Q: What surface of the target does the binder cover?

A: The target is a bacterial phosphoribosyl-AMP cyclohydrolase, and the binder, an antibody Fv, covers the end of a helix, the following loop, neighbouring strands and the amino terminus. Everything said here about structures and binding comes from computational prediction, not measurement.

Q: The target sequence is MRPDFERNGGLIRVIAQDAVTYEVLMDAFMSEEAFDETMRTGRVVYYSRSRMRIWRKGEESGHVQLVRSIRINCNRDALLILVEQVGLAACHDGYRSCYYREITDDGWKVISERVFDPQVVYGKKGT

The starting antibody is VH: QVQLQQPGTELVKPGASVKLSCKASGYTSTFYADHWVKQRPGQGLEWIGHIISLIDLINYNEKFKRMATLTVDKSSSTAYMQLSSLTSEDSAVYYCARNSLSGLGAMEYWGQGTSVTVSS VL: EIQMTQTTSSLSASLGDRVTISCRASQDVRYFLNWYQQKPDGTVKLLIYYASRLHSGVPSRFSGSGSGTDYSLTISNLEQEDIATYFCQQYDSAPWTFGGGTKLEIK

Co-folded model of the target and the binder:
């Protein structure tokens, strides 16, 4: 049995979840090629819709996501992958999880602490 | 205790084919990847390819793609590699190896190898 | 294809020694590197995966280290049963490739 890549135009949704804490770390998309590489290597490989190419998460930073468990949804068009997140952050913005904002009565509020400064790591120009 | 059982020897004539077997015992998970590795006498190891039958994934080293065919009989937990059009350069020990889901990227369990001799 | 080089093909050491075996990749393999032990009888076992992680059941006197293109296997307190040939193998990019092996002998 394979994921149903045809259902949504060649891509499936992937949710990466911490295998120990069960914190949801991020979500992204996976092409069939990315799925096959994930299964070959034991590291999660995504497809970047914005760059229209394979995205090997952590290729430059070393912050790879090692596969511990793979679950598929009932429609076979999404995966939940329990991962060991190498490094402290799954999020490019320096947070452990990409889900670091919460809506409150006072609007959107940051609810977690940054584990690294993206300006230091990536050289991002802040304005 | 996981064991991968391979026949000890195969004697084959040039130009013929051989089908090598690798029977797993003591492995209880339904997820597994089976690899095949070639070793000529006094030489290093060459990865031939692997098969993950649960998801119909087969990857070959391009060097071997025209001569090797990987299959799995799930009901007997037996991996097979067929080698075709054999020459003396194909005389070697052929190992099977298996990994679990937690061992993706590694070859966790190895068979004892089958010594294939191609002679006229 | 990533070439893996073990420049030392043969190594002699005494019981109790600390031994280091080197492996070099033709390009960065980003810790996706395994070490295997092949005994004289042909038996092969996985020792180390992901550059430095000890496989289940492997004695703690084995350790792996390295990064980028340069990786090492270290055996502390060498024992008679460690007579074997040791291979590195990369899984960063298909096809998976092995080093040429380092044969370890006891003086």
């Amino acid at each position: 049995m394979r994921p149903d890549f045809e259902r949504n135009g060649g891509l499936i949704r992937v949710i990466a979840q911490d295998a120990v804490t069960y914190e949801v770390l991020m979500d992204a998309f996976m092409s069939e090629e990315a799925f096959d590489e994930t299964m070959r290597t034991g590291r999660v490989v995504y497809y970047s819709r914005s760059r229209m190419r394979i995205w090997r998460k952590g290729e430059e930073s070393g912050h790879v996501q090692l596969v511990r468990s793979i679950r598929i949804n009932c429609n076979r068009d999404a995966l939940l992958i329990l991962v060991e997140q190498v490094g402290l952050a799954a999020c490019h913005d320096g947070y452990r999880s990409c889900y670091y904002r919460e809506i409150t009565d006072d609007g959107w509020k940051v609810i977690s602490e940054r584990v690294f400064d993206p300006q230091v790591v990536y050289g991002k120009k802040g304005t | 205790q996981v064991q991968l059982q391979q026949p000890g020897t195969e004697l084959v004539k040039p130009g013929a084919s051989v089908k090598l077997s690798c029977k797993a015992s003591g492995y209880t998970s339904t997820f597994y990847a089976d690899h095949w590795v070639k070793q000529r006498p006094g030489q290093g190891l060459e990865w031939i390819g692997h098969i993950i039958s649960l998801i119909d994934l087969i990857n070959y080293n391009e060097k071997f793609k025209r001569m090797a065919t990987l299959t799995v009989d799930k009901s007997s937990s037996t991996a097979y590699m067929q080698l075709s059009s054999l020459t003396s350069e194909d005389s070697a020990v052929y190992y099977c190896a298996r990994n679990s889901l937690s061992g993706l990227g590694a070859m966790e369990y190895w068979g004892q190898g089958t010594s294939v001799t191609v002679s006229s | 294809e990533i070439q893996m080089t073990q420049t030392t093909s043969s190594l002699s050491a005494s019981l109790g020694d600390r031994v280091t075996i080197s492996c070099r990749a033709s390009q960065d393999v980003r810790y996706f590197l395994n070490w295997y032990q092949q005994k004289p009888d042909g038996t092969v076992k996985l020792l180390i995966y992901y550059a430095s992680r000890l496989h289940s059941g492997v004695p703690s006197r084995f350790s792996g280290s390295g990064s980028g293109t340069d990786y090492s296997l270290t055996i502390s307190n060498l024992e008679q049963e460690d007579i074997a040939t040791y291979f590195c193998q990369q899984y960063d990019s298909a096809p998976w490739t092995f080093g040429g092996g380092t044969k370890l002998e006891i003086k």

How do we refer to their residues?

A: H: and L: mark the antibody's heavy and light chains, each numbered sequentially; unprefixed residues belong to the target. Each candidate is compared with the parent, the best design so far.

Q: What happens with H:L57E and H:N59L?

A: This candidate ranks lower, so the parent stays. In CDR-H2, H:57 trades its contact with D36 for a salt bridge to R40. But leucine at H:59 cannot keep asparagine's hydrogen bond to R40, and H:H50 loses touch with that arginine too. The new charge pair may not repay those losses.

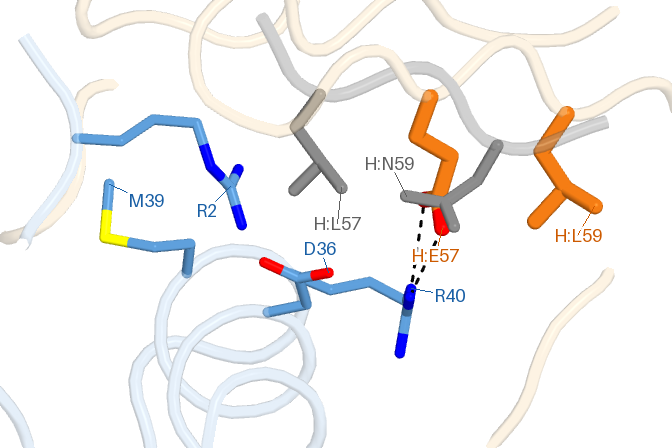
H:L57E and H:N59L near target R2, D36, M39 and R40, with old side chains gray, new ones orange and target residues blue. Dashes in these pictures mark polar contacts in a single prediction; only those that persist from model to model count as bonds in the text.

Q: And H:S102T with L:R30S?

A: The pair is predicted to be beneficial and is carried forward. In CDR-H3, threonine reaches R68 where serine had no steady contact, and neighbouring H:L101 now meets V67. In CDR-L1, losing the arginine costs a salt bridge to E59 but removes a positive charge beside R43. Better packing or reduced repulsion could explain the gain.

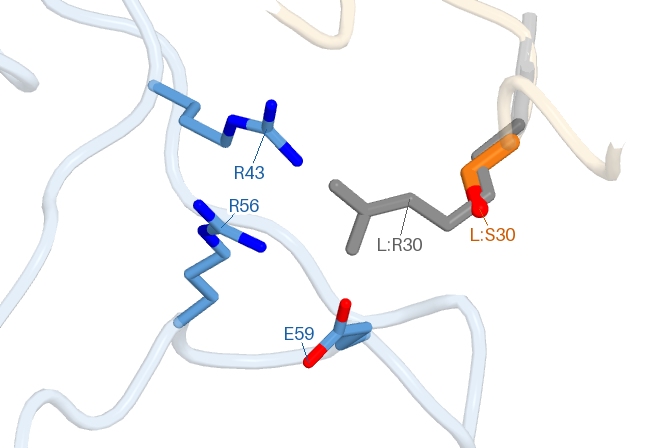
L:R30S with target R43, R56 and E59.

Q: What about L:R53N and L:Y91R?

A: The modelled interaction gets much weaker, and both are dropped. L:R53 in CDR-L2 forms a salt bridge with E84, despite lying near R68; asparagine holds no lasting contact. In CDR-L3, arginine gains a backbone hydrogen bond to R43 but gives up tyrosine's packing against T41. It also brings positive charge to an already basic patch, which may add to the cost.

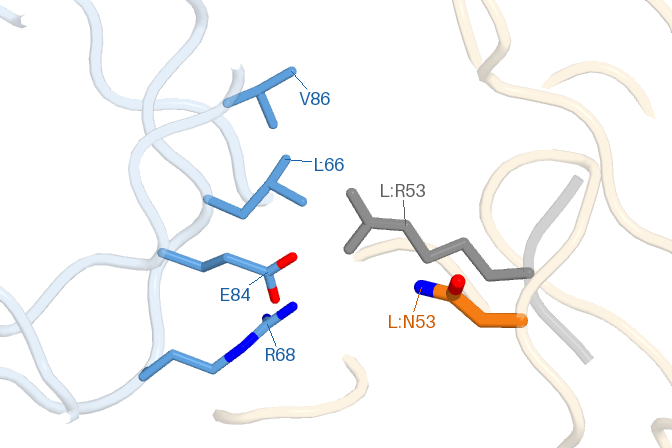
L:R53N with target L66, R68, E84 and V86.

Q: How does H:L57E fare alongside L:D92S?

A: It scores far below the parent and is set aside. No reliable binding arrangement emerges, so only the old contacts can guide us. H:L57 rests against D36, which could repel a glutamate, and L:D92 in CDR-L3 makes a salt bridge to R43 that neutral serine cannot.

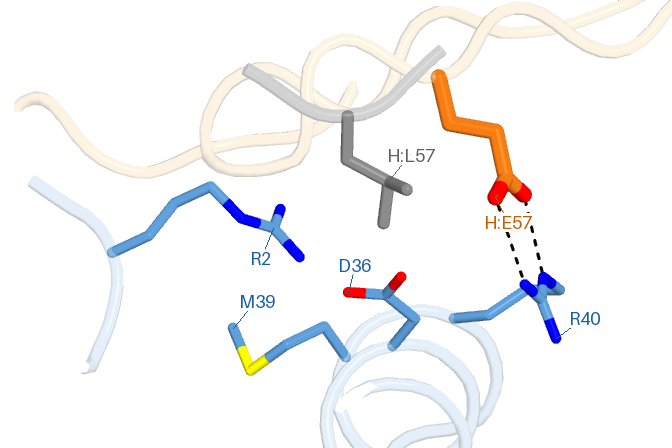
H:L57E with target R2, D36, M39 and R40.

Q: What do H:L57W and L:F32K do?

A: This candidate is expected to be a much weaker binder and is not kept. Its placement is uncertain. In the parent, the ring of L:F32 in CDR-L1 lies against R43 and V64; lysine would replace that flat surface with a like charge beside the arginine. Tryptophan may also be too bulky next to D36.

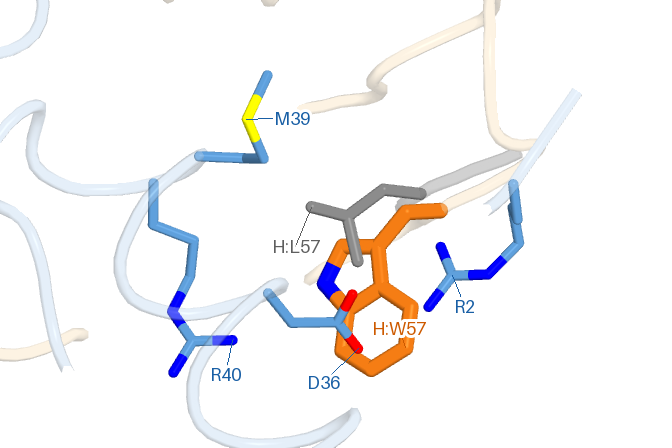
H:L57W laid onto the parent's pose, with target R2, D36, M39 and R40.

Q: And H:L101H with L:Y50H?

A: They rank far lower, leaving the parent in place, and the complex cannot be modelled with confidence. H:L101 touches V67 and S69, while L:Y50 in CDR-L2 covers V64 and L66. Histidine is plausibly too polar for these largely greasy strand-side contacts.

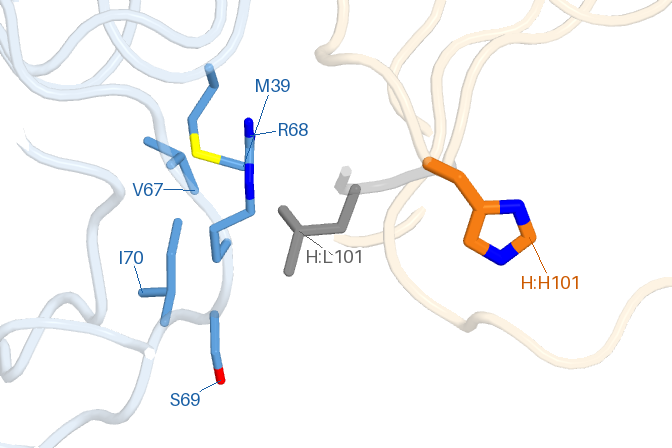
H:L101H laid onto the parent's pose, with target M39, V67, R68, S69 and I70.

Q: What comes of L:Y31K and L:A94K?

A: The candidate scores above the parent and replaces it. L:31 in CDR-L1 has no steady target contact with either side chain. At L:94 in CDR-L3, lysine reaches R40, which alanine does not. Its long chain adds packing but puts like charges together, so the contacts do not clearly explain the gain.

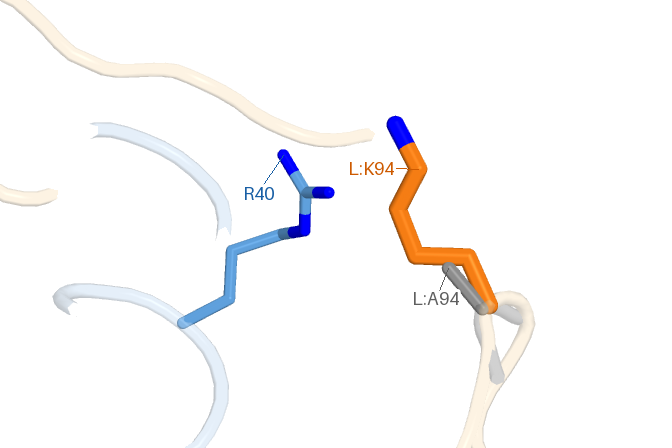
L:A94K with target R40.

Q: How about H:F31V and H:N59Y?

A: Together they are predicted to be strongly deleterious and are not adopted. There is no trustworthy model of the complex. H:F31 in CDR-H1 lies against M39, which a short valine may fail to reach. Tyrosine would add bulk where H:N59 meets R40. The two effects cannot be separated here.

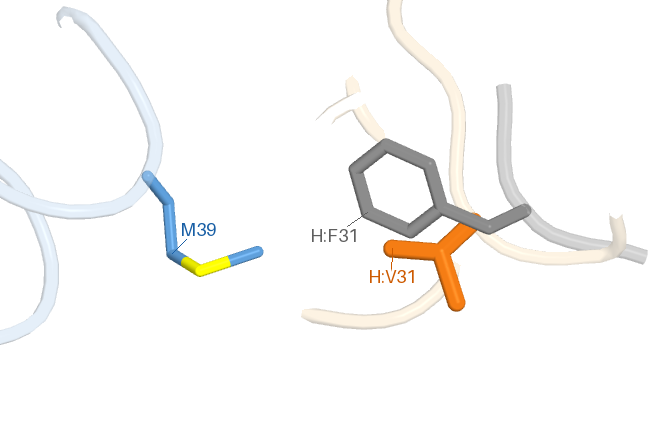
H:F31V laid onto the parent's pose, with target M39.

Q: What follows from L:F32Y and L:Y50D?

A: The modelled interaction weakens sharply, so the parent stands. The binder's position becomes unclear. Tyrosine keeps the ring that faces R43 and V64, though its hydroxyl needs room. Aspartate is the more drastic change, putting a small charged group where L:Y50 covers hydrophobic L66 and V86.

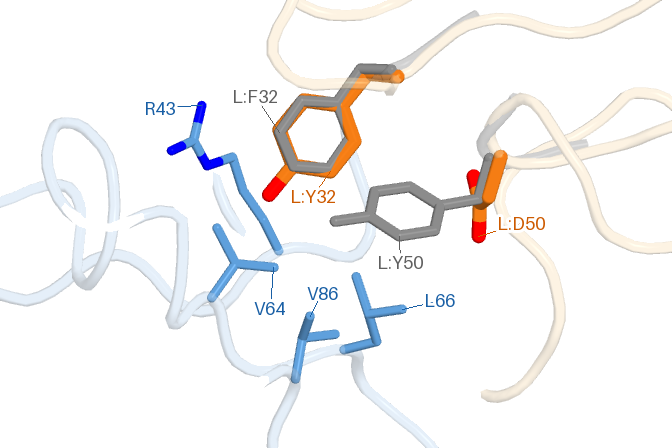
L:F32Y and L:Y50D laid onto the parent's pose, with target R43, V64, L66 and V86.

Q: And H:L57F with L:D92L?

A: This pair ranks far below the parent and is discarded, with no dependable bound structure. Leucine at L:92 cannot form the salt bridge to R43, and phenylalanine may crowd D36. Both candidates that remove this aspartate also change H:L57, so its own contribution remains unresolved.

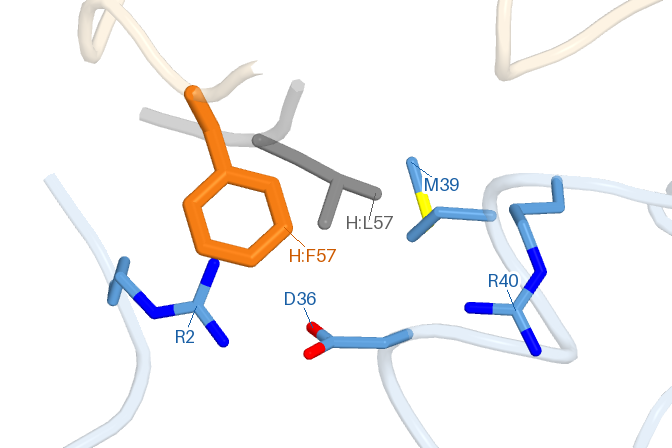
H:L57F laid onto the parent's pose, with target R2, D36, M39 and R40.

Q: What about H:F31L and H:L57N?

A: A much weaker binder is expected, and neither change stays. The prediction does not settle on a placement. Leucine remains hydrophobic but lacks the aromatic face that H:F31 offers M39. Asparagine is near leucine's size but polar, and may pack less well at D36.

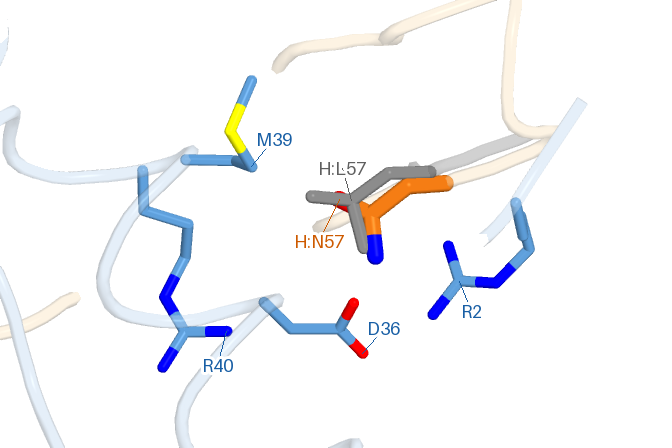
H:L57N laid onto the parent's pose, with target R2, D36, M39 and R40.

Q: How do H:D56I and L:R53H turn out?

A: They score far lower, and the parent is retained. The docking is again uncertain. H:D56 in CDR-H2 only grazes R2, though its charge may still help. Histidine at L:53 is shorter than arginine and mostly neutral, so the salt bridge to E84 is probably lost.

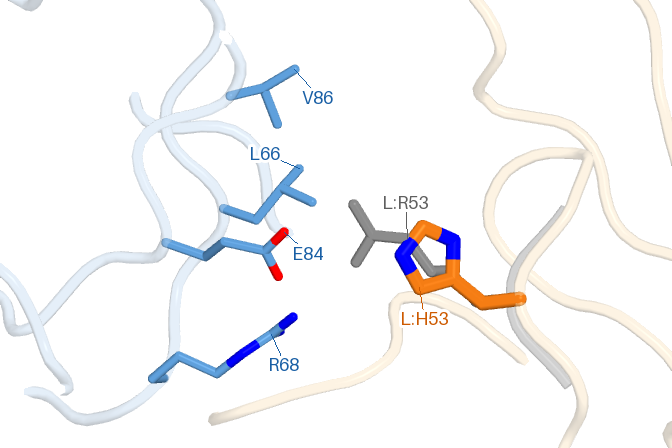
L:R53H laid onto the parent's pose, with target L66, R68, E84 and V86.

Q: What happens with H:N59Y and L:K94D?

A: The modelled interaction gets stronger, making this the new parent. Aspartate turns a like-charge encounter with R40 into a salt bridge, and tyrosine keeps H:59 against the same arginine. H:H50 gains a hydrogen bond to R40, and H:I52 and H:L57 close around it, while H:L101 and H:T102 let go of V67, S69 and R68. The better setting for R40 probably outweighs that loss. Tyrosine evidently fits in this context, so its earlier poor showing may reflect H:F31V or the lysine then at L:94.

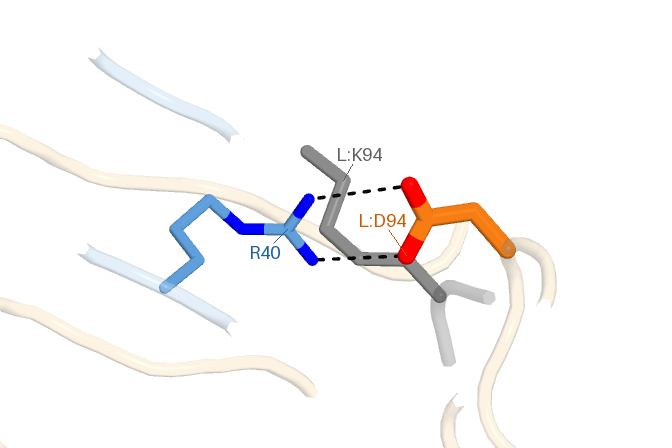
L:K94D with target R40.

Q: And H:Y59I with H:L101F?

A: The pair is predicted to be neutral, so the parent remains. Isoleucine contacts R40 as tyrosine does. Phenylalanine reaches V67, S69 and I70, whereas leucine only brushes M39. The extra contact brings no net gain, although the changes could be offsetting each other.

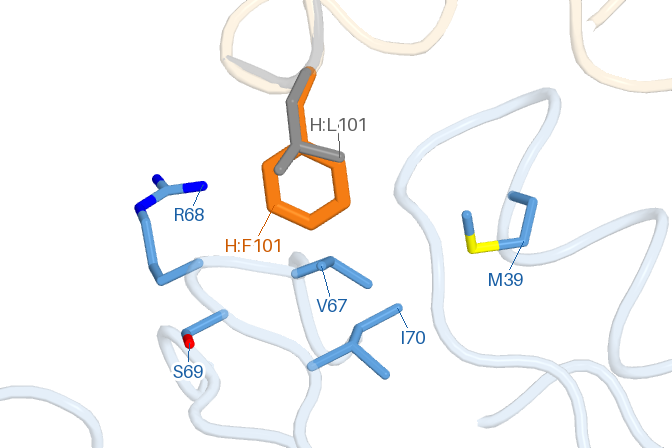
H:L101F with target M39, V67, R68, S69 and I70.

Q: Which design is best overall?

A: The one carrying H:N59Y, H:S102T, L:R30S, L:Y31K and L:A94D, the last by way of lysine. It ranks far higher than the start, and its interface is predicted with confidence.

Its sequence is VH: QVQLQQPGTELVKPGASVKLSCKASGYTSTFYADHWVKQRPGQGLEWIGHIISLIDLIYYNEKFKRMATLTVDKSSSTAYMQLSSLTSEDSAVYYCARNSLTGLGAMEYWGQGTSVTVSS VL: EIQMTQTTSSLSASLGDRVTISCRASQDVSKFLNWYQQKPDGTVKLLIYYASRLHSGVPSRFSGSGSGTDYSLTISNLEQEDIATYFCQQYDSDPWTFGGGTKLEIK

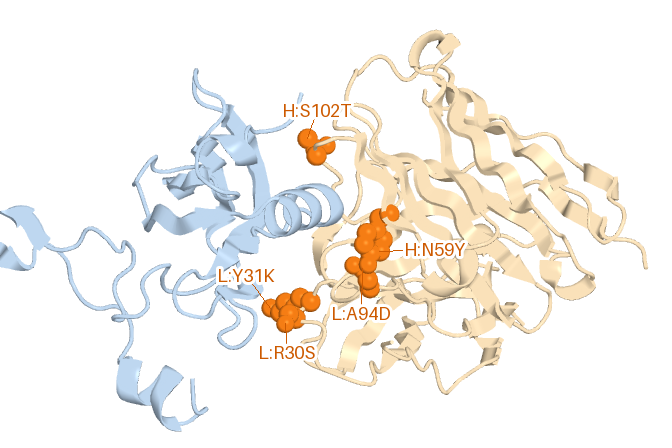
The whole final complex, with the target pale blue, the binder pale orange and side chains that differ from the start as orange spheres.

Q: What does this target want from a binder?

A: The predictions favor enclosing R40 with an acid at L:94, a hydrogen-bonding histidine at H:50, and hydrophobic or aromatic side chains at H:52, H:57, H:59 and L:96. They favor an aspartate at L:92 for R43 and an arginine at L:53 for E84. Aromatic rings suit H:31 against M39, L:32 against R43 and V64, L:50 against L66, and L:91 against T41. H:L54 and H:I55 hold the target's amino terminus through backbone hydrogen bonds, and H:L104 covers G42 and V67, though these three go untested.

The results argue against removing those salt bridges, shrinking the rings or making them charged, and adding positive charge beside R43. Every candidate that replaces H:L57 ranks lower, while H:59 appears more tolerant. Because all changes come in pairs, these preferences for single positions remain inferences.